Client: My target is a radical SAM core domain-containing protein, or possibly one domain of it: QILLKLEDNRLVETVGIPVDDRGTPRLTACVSSQVGCPLRCSFCATGKGGFARNLKGHEIVEQVLAIEESFKHRVTNVVFMGMGEPMLNLKAVLEAHQCLNKELKIGQRMMTISTVGVPNTISKLASHKLQSTLAVSLHAPNQRLRETIVPSAKAYPLEALMDDCKNYFLETGRRVSFEYTLLAGINDEKAHAEELAALLHACGGGYHVNLIPYNPVEGSEYKRPYRKAIQAFVDALESRKITVSVRQTRGLDANAACGQLRNEFQKNPLLESSPPSEPNQLLESSTPSEPSLVPA

My starting design is an 81-residue minibinder: QKGKEKVERPVRLKKEAFERLARENPAIDYVYQNRDRRYEIEAEEADKAEKEYRIEIVQYEGDMELLIIMTVDASDVEFVN

A model of the two together, with the target as the first chain:
């Protein structure tokens, strides 16, 4: 929603997400950590014009200030889910995190750091013992499938990722939030849920899984699973003693009770904030990147 | 009394249990930090011998809802009929 012009004239999009529905007002800032993203295959054909540089800590904080100015409201939550991979710019992310916490008085628990996984960075983050949520874009229950959804997964085997997340929990006392977007016919079958349960158990209790039924957007080849498929996936995880959350858009159905999926009602594309972070289109789009994944 | 015969009843997490669960679980922590917003918890028996309940927590946020499904000890909840 807001384009921020940097000192070197590069543009960064930052998104404010207000919530005013009868509770204490909240304003979430979705901030970028890089200009472009090198994990979008900076070594492949799509790398042209992709990654320019890391943002400095103050340039991350300035995004929050710009959101406060535009909305005339204090930012209450921050999610590092905009352009770039935070773990590839961890020093600046930590500097911004400290400033947001200490100077802008945003509680650490109201901040979320998201990652697709970068070798050796989760353990480094754990040593800082932050109280913020670490959200990991998992999206698949096994390495082979994950590589098709999250291409950078080739460089970071699931066994290593899960060991690092287990150690993160042991060091910080906070479970990792694994983000799993349900894609019809791809990763939403009962066998996938059983593989996911086994994978999560290997994390030794240091996990939480957040399921996100895919919200279709124009031009996407992906489809949202039917309600019965989603429920069967959830039931399979629950039968294996996995605590699970589901984050979804409320429907306009007359029976809009808890736990029901509402396909026809959609204001913001949920999947755009959690899929393999291929940010080509985010730089040109004013569509908000809503943090629909992880409750802070 | 058997299988999927649901007897779901409204409950509340006791304060100590809510705080304990929030310290480790980021989804519970999110609900806890935003507990001034509407949320509901329903429980059904999961294991009579172990005195465990299956709970569903739903919190609403604009157009979005967060659903959490977990098993807790019966001592963690109280009924609110």
């Amino acid at each position: 929603q807001i384009l921020l012009k940097l000192e070197d004239n590069r543009l960064v999009e930052t998104v404010g997400i207000p919530v005013d529905d009868r509770g204490t007002p909240r304003l979430t800032a979705c901030v970028s950590s890089q200009v472009g993203c090198p994990l979008r295959c900076s070594f492949c054909a799509t790398g042209k014009g992709g990654f320019a540089r890391n943002l400095k800590g103050h340039e991350i904080v300035e995004q929050v200030l710009a959101i406060e100015e535009s909305f005339k409201h204090r930012v209450t939550n921050v999610v590092f889910m905009g352009m770039g991979e935070p773990m590839l710019n961890l020093k600046a992310v930590l500097e911004a995190h400290q400033c947001l916490n200490k100077e802008l008085k945003i509680g650490q628990r109201m901040m979320t750091i998201s990652t697709v996984g970068v070798p050796n960075t989760i353990s480094k983050l754990a040593s800082h013992k932050l109280q913020s949520t670490l959200a990991v874009s998992l999206h698949a229950p096994n390495q082979r499938l994950r590589e098709t959804i999250v291409p950078s997964a080739k460089a970071y085997p699931l066994e290593a990722l899960m060991d690092d997340c287990k150690n993160y929990f042991l060091e910080t006392g906070r479970r990792v939030s694994f983000e799993y977007t349900l894609l019809a016919g791809i990763n939403d079958e009962k066998a996938h849920a059983e593989e996911l349960a086994a994978l999560l158990h290997a994390c030794g209790g240091g996990y939480h899984v957040n399921l996100i039924p895919y919200n279709p957007v124009e031009g996407s080849e992906y489809k949202r699973p039917y309600r019965k498929a989603i429920q069967a996936f959830v039931d399979a995880l629950e039968s294996r003693k996995i605590t699970v959350s589901v984050r979804q858009t409320r429907g306009l159905d007359a029976n809009a009770a808890c736990g029901q999926l509402r396909n026809e009602f959609q204001k913001n594309p949920l999947l755009e904030s959690s899929p393999p972070s291929e940010p080509n289109q985010l730089l040109e789009s004013s569509t908000p990147s809503e943090p629909s994944l992880v409750p802070a | 009394q058997k299988g999927k015969e649901k007897v779901e009843r409204p409950v509340r997490l006791k304060k100590e249990a809510f705080e304990r669960l929030a310290r480790e679980n980021p989804a519970i922590d999110y609900v806890y930090q935003n507990r001034d917003r509407r949320y509901e918890i329903e429980a059904e028996e999961a294991d009579k011998a172990e005195k465990e309940y299956r709970i569903e927590i739903v919190q609403y946020e604009g157009d979005m809802e967060l659903l959490i499904i977990m098993t807790v000890d019966a001592s963690d909840v109280e009924f609110v009929n």

How does it sit?

Consultant: None of these binders has been made or assayed; all structures and outcomes are computed. The binder's fourth strand pairs with a target strand, forming backbone hydrogen bonds to Val244, Val246 and Gln248. Its second helix sets Pro26 against target Thr133, Arg175, Ser177 and His208, while Asp29 forms salt bridges with target Arg109 and Arg174. The following loop meets the target's loop around Asp21 and Thr24.

Client: What does Ala27Glu do to the binder?

Consultant: Ala27, in the second helix, rests against target His208. The mutant underperforms badly in silico and has no reliable pose. A longer, charged side chain may not fit where the methyl group sits.

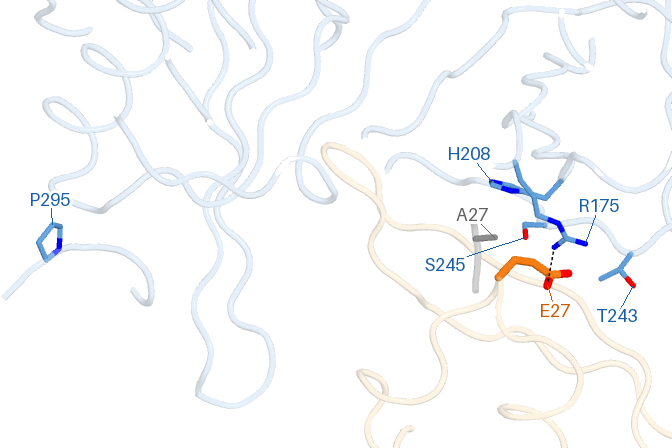
Ala27Glu, with the old side chain gray, the new one orange, and target residues including Arg175, His208 and Thr243 blue. Dashes in these pictures mark polar contacts in a single prediction; a bond that most other predictions lack is treated as absent in the text.

Client: What about Glu24Asp with Met70Leu?

Consultant: Glu24, in the first helix, shares a backbone hydrogen bond with target Arg175, and fourth-strand Met70 touches target Thr243. The pair is predicted to impair binding. Both changes are chemically conservative, and without a trustworthy pose the cause remains open.

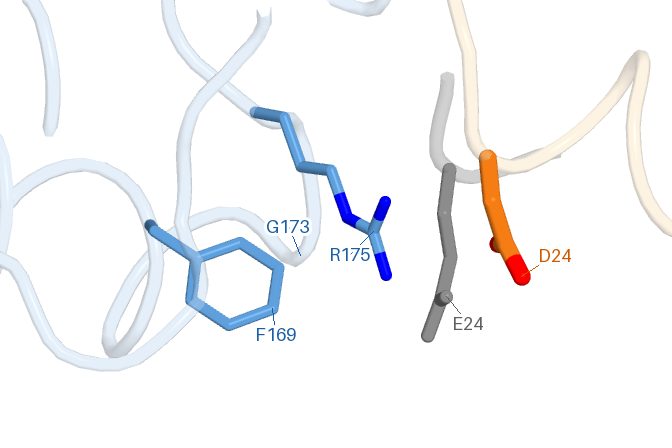
Glu24Asp beside target Phe169, Gly173 and Arg175.

Client: And Ile68Arg?

Consultant: Ile68, on the fourth strand, only grazes target Thr243, Val244 and Ser245. This mutant is far inferior by the score, and its placement is uncertain. Isoleucine may support the pairing strand's shape, whereas arginine brings positive charge toward an arginine-rich surface.

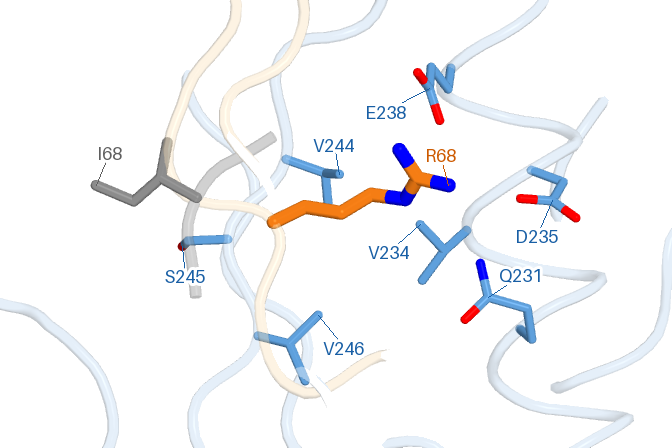
Ile68Arg overlaid on the parent's pose, near target Glu238, Val244, Ser245 and Val246.

Client: How does Glu65Val fare?

Consultant: Glu65, on the same strand, lies against target Gln248 and Arg250, hydrogen bonding to Gln248 through both backbone and side chain. The change is predicted to improve binding greatly, so this mutant becomes the parent. In a shifted pose, valine keeps the backbone bond and both packing partners and adds target Ala254. Its branched, nonpolar side chain favors strands, which plausibly outweighs losing the side-chain hydrogen bond and binder Glu61's salt bridge to target Arg26.

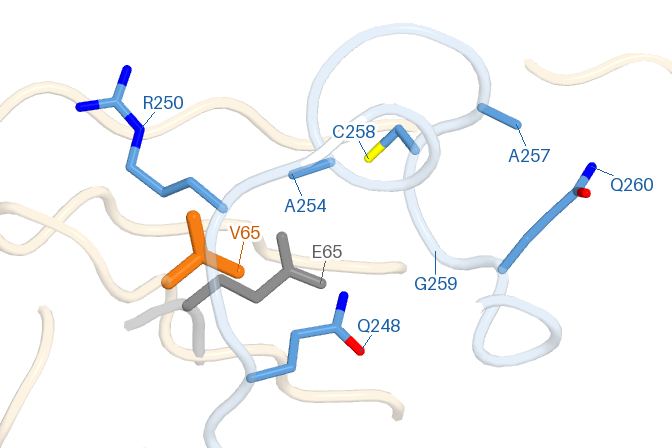
Glu65Val with target Gln248, Arg250 and Ala254.

Client: What happens with Asp36Leu, Glu42Tyr and Met64Ser?

Consultant: In the parent, loop residue Asp36 hydrogen bonds to target Thr24 and pairs with target Arg26. Second-strand Glu42 brushes target Cys258, and fourth-strand Met64 lies along target Arg247, Gln248 and Thr249. Together the changes are predicted to destabilize the complex severely. Leu36 hardly reaches Thr24, Tyr42 makes no lasting contact, and Ser64 retains only Arg247. Losing Asp36's polar bonds is a plausible cause, though it is not isolated.

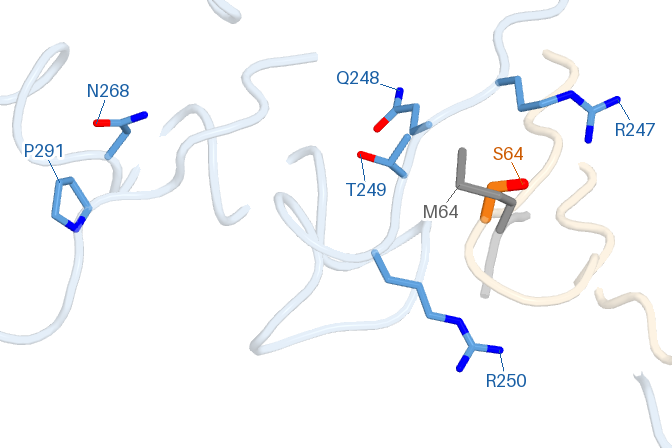
Met64Ser alongside target Arg247, Gln248, Thr249 and Arg250.

Client: And Pro26Glu, Glu56Arg and Leu67Ala?

Consultant: Pro26 nestles among target Thr133, Arg175, Ser177 and His208. Third-strand Glu56 touches target Cys258, and fourth-strand Leu67 meets target Val246 through both backbone and side chain. The mutant underperforms the parent in silico. The pose moves, and Glu26 gains a salt bridge to target Arg174 while binder Asp29 loses its own. Of proline's partners only Thr133 remains, Arg56 has no stable contact, and Ala67 keeps just the backbone bond. Lost packing may outweigh the new contacts.

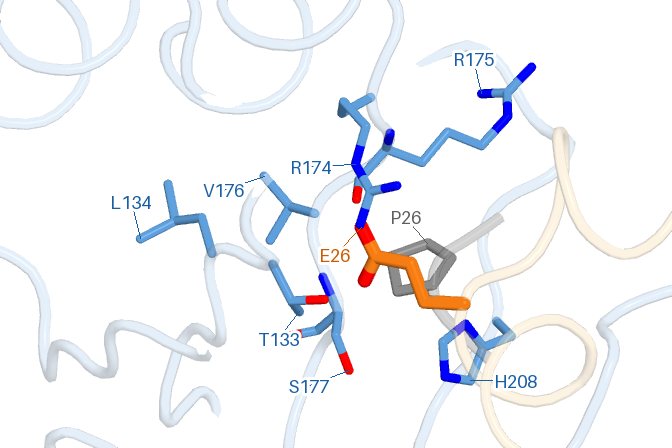
Pro26Glu among target Thr133, Arg174, Arg175, Ser177 and His208.

Client: What about Glu44Ile with Val65Pro?

Consultant: Second-strand Glu44 has no regular target partner, while Val65 bonds to target Gln248's backbone and touches Arg250 and Ala254. By the score this mutant is greatly inferior, and no dependable pose emerges. Proline lacks the amide hydrogen used in strand pairing, making it the likelier cause.

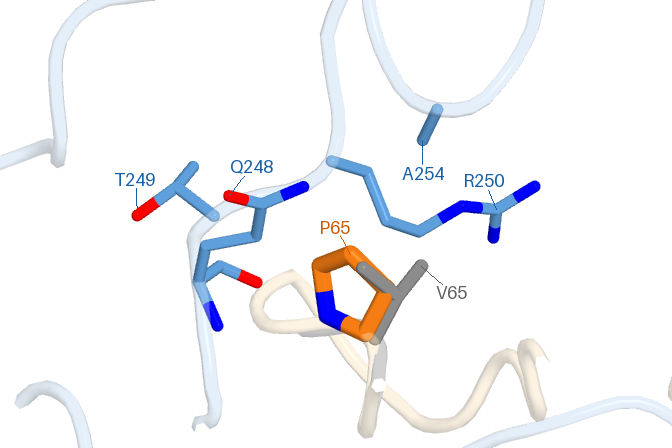
Val65Pro overlaid on the parent's pose, with target Gln248, Thr249, Arg250 and Ala254.

Client: How about Asp47Met, Glu56Ser and Ile68Leu?

Consultant: Second-strand Asp47 makes no persistent target contact, Glu56 touches target Cys258, and Ile68 now leans on target Ser245. The combination is predicted to impair binding sharply. Its pose is too uncertain for contacts to explain why, though leucine may support a strand less well than isoleucine.

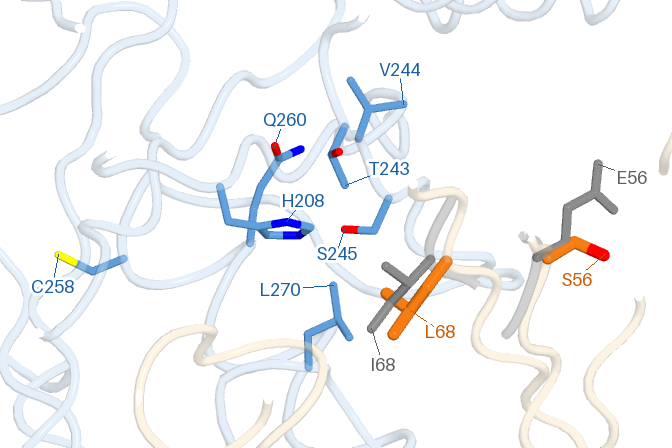
Ile68Leu and Glu56Ser with target residues including Ser245 and Cys258.

Client: What do Glu24His, Asn34Arg and Leu67Val do?

Consultant: In this parent, Glu24 holds target Arg175 by a salt bridge as well as the backbone bond. Second-helix Asn34 hydrogen bonds to target Arg26, and Leu67 presses against target Val246. The mutant underperforms by a wide margin in silico. With the binder repositioned, His24 loses both bonds, Arg34 sits against the like-charged Arg26, and Val67 keeps its backbone bond without the packing. Repulsion, the missing backbone bond at 24 and poorer packing could all contribute.

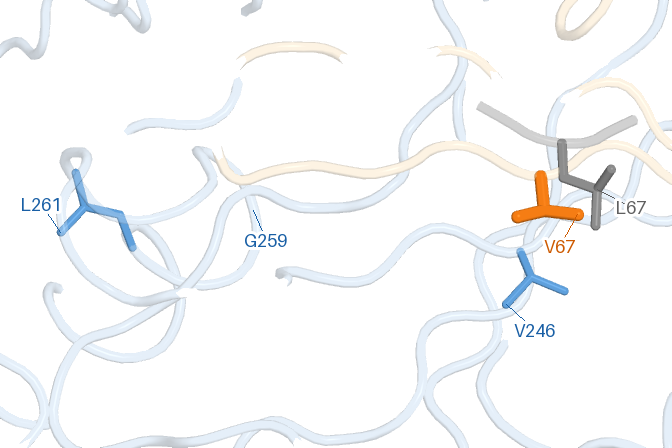
Leu67Val near target Val246, Gly259 and Leu261.

Client: And Asp29Glu with Asp63Leu?

Consultant: Asp29 bridges target Arg109 and Arg174, and loop residue Asp63 bonds backbone to backbone with target Arg250. These changes are predicted to destabilize the complex greatly, leaving no credible pose. Glutamate might misplace the charge, or leucine might distort the loop entering the fourth strand.

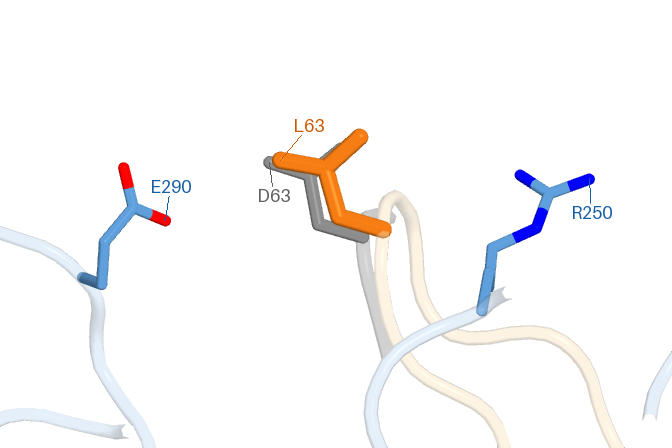
Asp63Leu overlaid on the parent's pose, beside target Arg250 and Glu290.

Client: What about Glu24Leu, Asn25Asp and Arg37Gln?

Consultant: Glu24 has its two links to target Arg175, and loop residue Asn25 skims target Gly206, His208 and Thr243. Arg37, in the loop after the second helix, pairs with target Asp21, touches Val19 and bonds to Thr24's backbone, but lies against the target's positive Arg26. This mutant outperforms the parent in silico and replaces it.

Leu24 keeps the backbone bond and settles against target Phe169 and Arg175. Asp25 takes over the Arg175 salt bridge and hydrogen bonds to target His208. Gln37 gives up the Asp21 pairing but keeps the Thr24 bond and touches target Gly23 and Arg26. Added nonpolar contact, a relocated acid and reduced repulsion may each help; their shares cannot be separated.

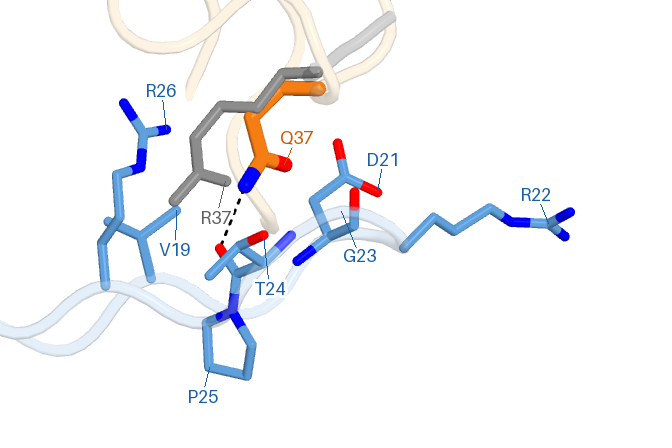
Arg37Gln with target Val19, Asp21, Gly23, Thr24 and Arg26.

Client: How does Met64Gln compare?

Consultant: Met64 lies along target Arg247, Gln248 and Thr249. The mutant is about level by the score, so the parent stays. Glutamine retains only Arg247, suggesting that methionine's other contacts matter little.

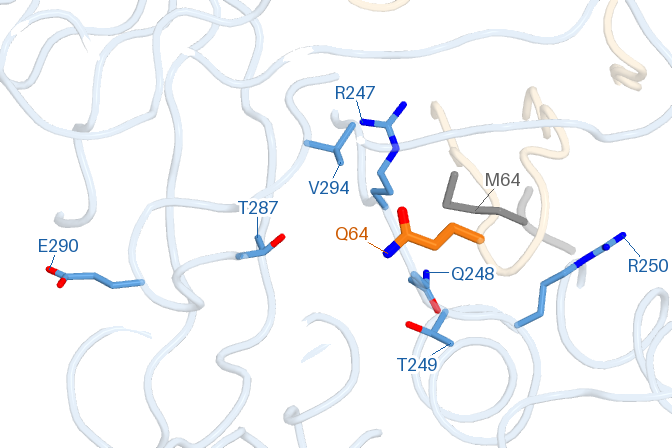
Met64Gln next to target Arg247, Gln248 and Thr249.

Client: And Met64Glu with Ile69Tyr?

Consultant: Met64 has those same partners, while fourth-strand Ile69 touches target Glu238 and bonds to target Val244's backbone. The pair is predicted to stabilize the complex, and both changes carry forward. Tyr69 keeps isoleucine's contacts and also reaches Val234 on the target's helix, though binder Arg54 loses its salt bridge to Glu238. Glu64 scarcely meets the target. The ring's reach is a reasonable explanation, but an acid near target Arg247 and Arg250 could also help.

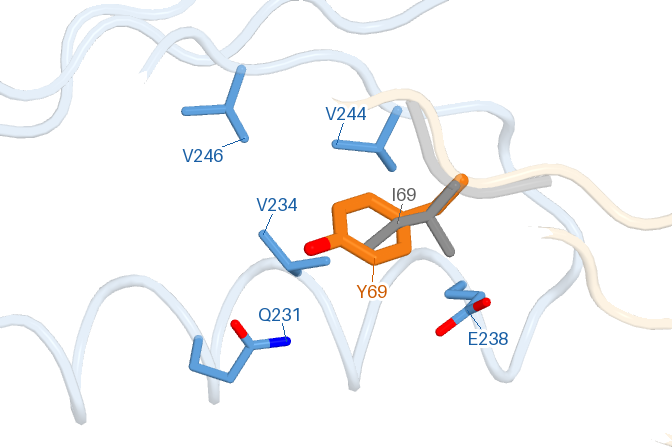
Ile69Tyr with target Val234, Glu238 and Val244.

Client: What happens with Asp25Tyr, Glu52Trp and Tyr69Phe?

Consultant: Asp25 engages target Arg175 and His208, third-strand Glu52 forms a salt bridge with target Lys241, and Tyr69 covers target Val234 and Glu238. The mutant is markedly inferior by the score, falling far below the parent. Tyr25 touches target Arg175 and Thr243 without aspartate's polar bonds, and Trp52 only brushes Lys241. Phe69 preserves tyrosine's contacts, so losing the two acids seems the likelier cause.

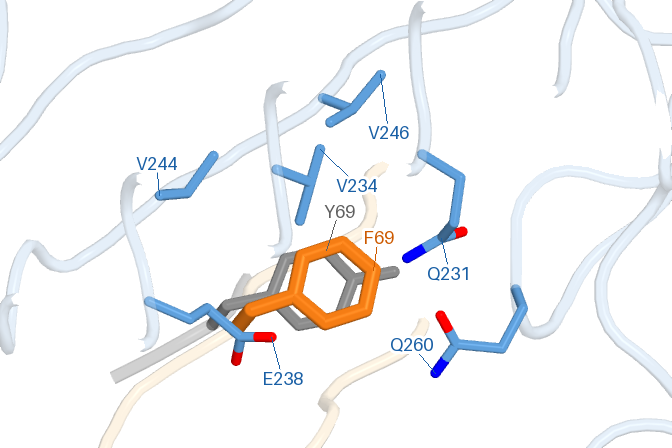
Tyr69Phe with target Val234, Glu238 and Val244.

Client: Which design is best overall?

Consultant: The one carrying Glu24Leu, Asn25Asp, Arg37Gln, Met64Glu, Glu65Val and Ile69Tyr. It far outperforms the start in silico, with a confidently predicted interface.

Its sequence is: QKGKEKVERPVRLKKEAFERLARLDPAIDYVYQNRDQRYEIEAEEADKAEKEYRIEIVQYEGDEVLLIYMTVDASDVEFVN

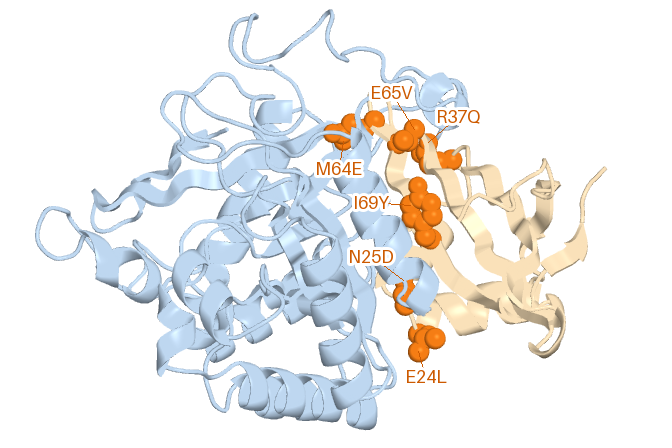
The whole final complex, with the target pale blue, the binder pale orange, and side chains that differ from the start as orange spheres.

Client: What does this target want from a binder?

Consultant: The predictions favor an intact binder strand paired with target Val244, Val246 and Gln248. Valine at binder position 65 has the clearest support, as the only gain from a single change. Along that strand they also favor leucine at 67 to reach target Val246, isoleucine at 68, and tyrosine at 69 against the target's helix. Position 64 appears more tolerant.

Elsewhere they favor a nonpolar residue at 24 beside target Phe169, compact proline and alanine at 26 and 27, and acids at 25, 29, 36 and 52 facing the target's basic and polar groups. Neutral amides at 34 and 37 seem to suit target Arg26. Most of these preferences come from grouped changes, so they remain inferences.

The predictions argue against proline in the pairing strand, arginine at 68 or beside target Arg26, glutamate at 27, shorter side chains at 67, and exchanging well-partnered acids for hydrophobic residues without replacing their salt bridges.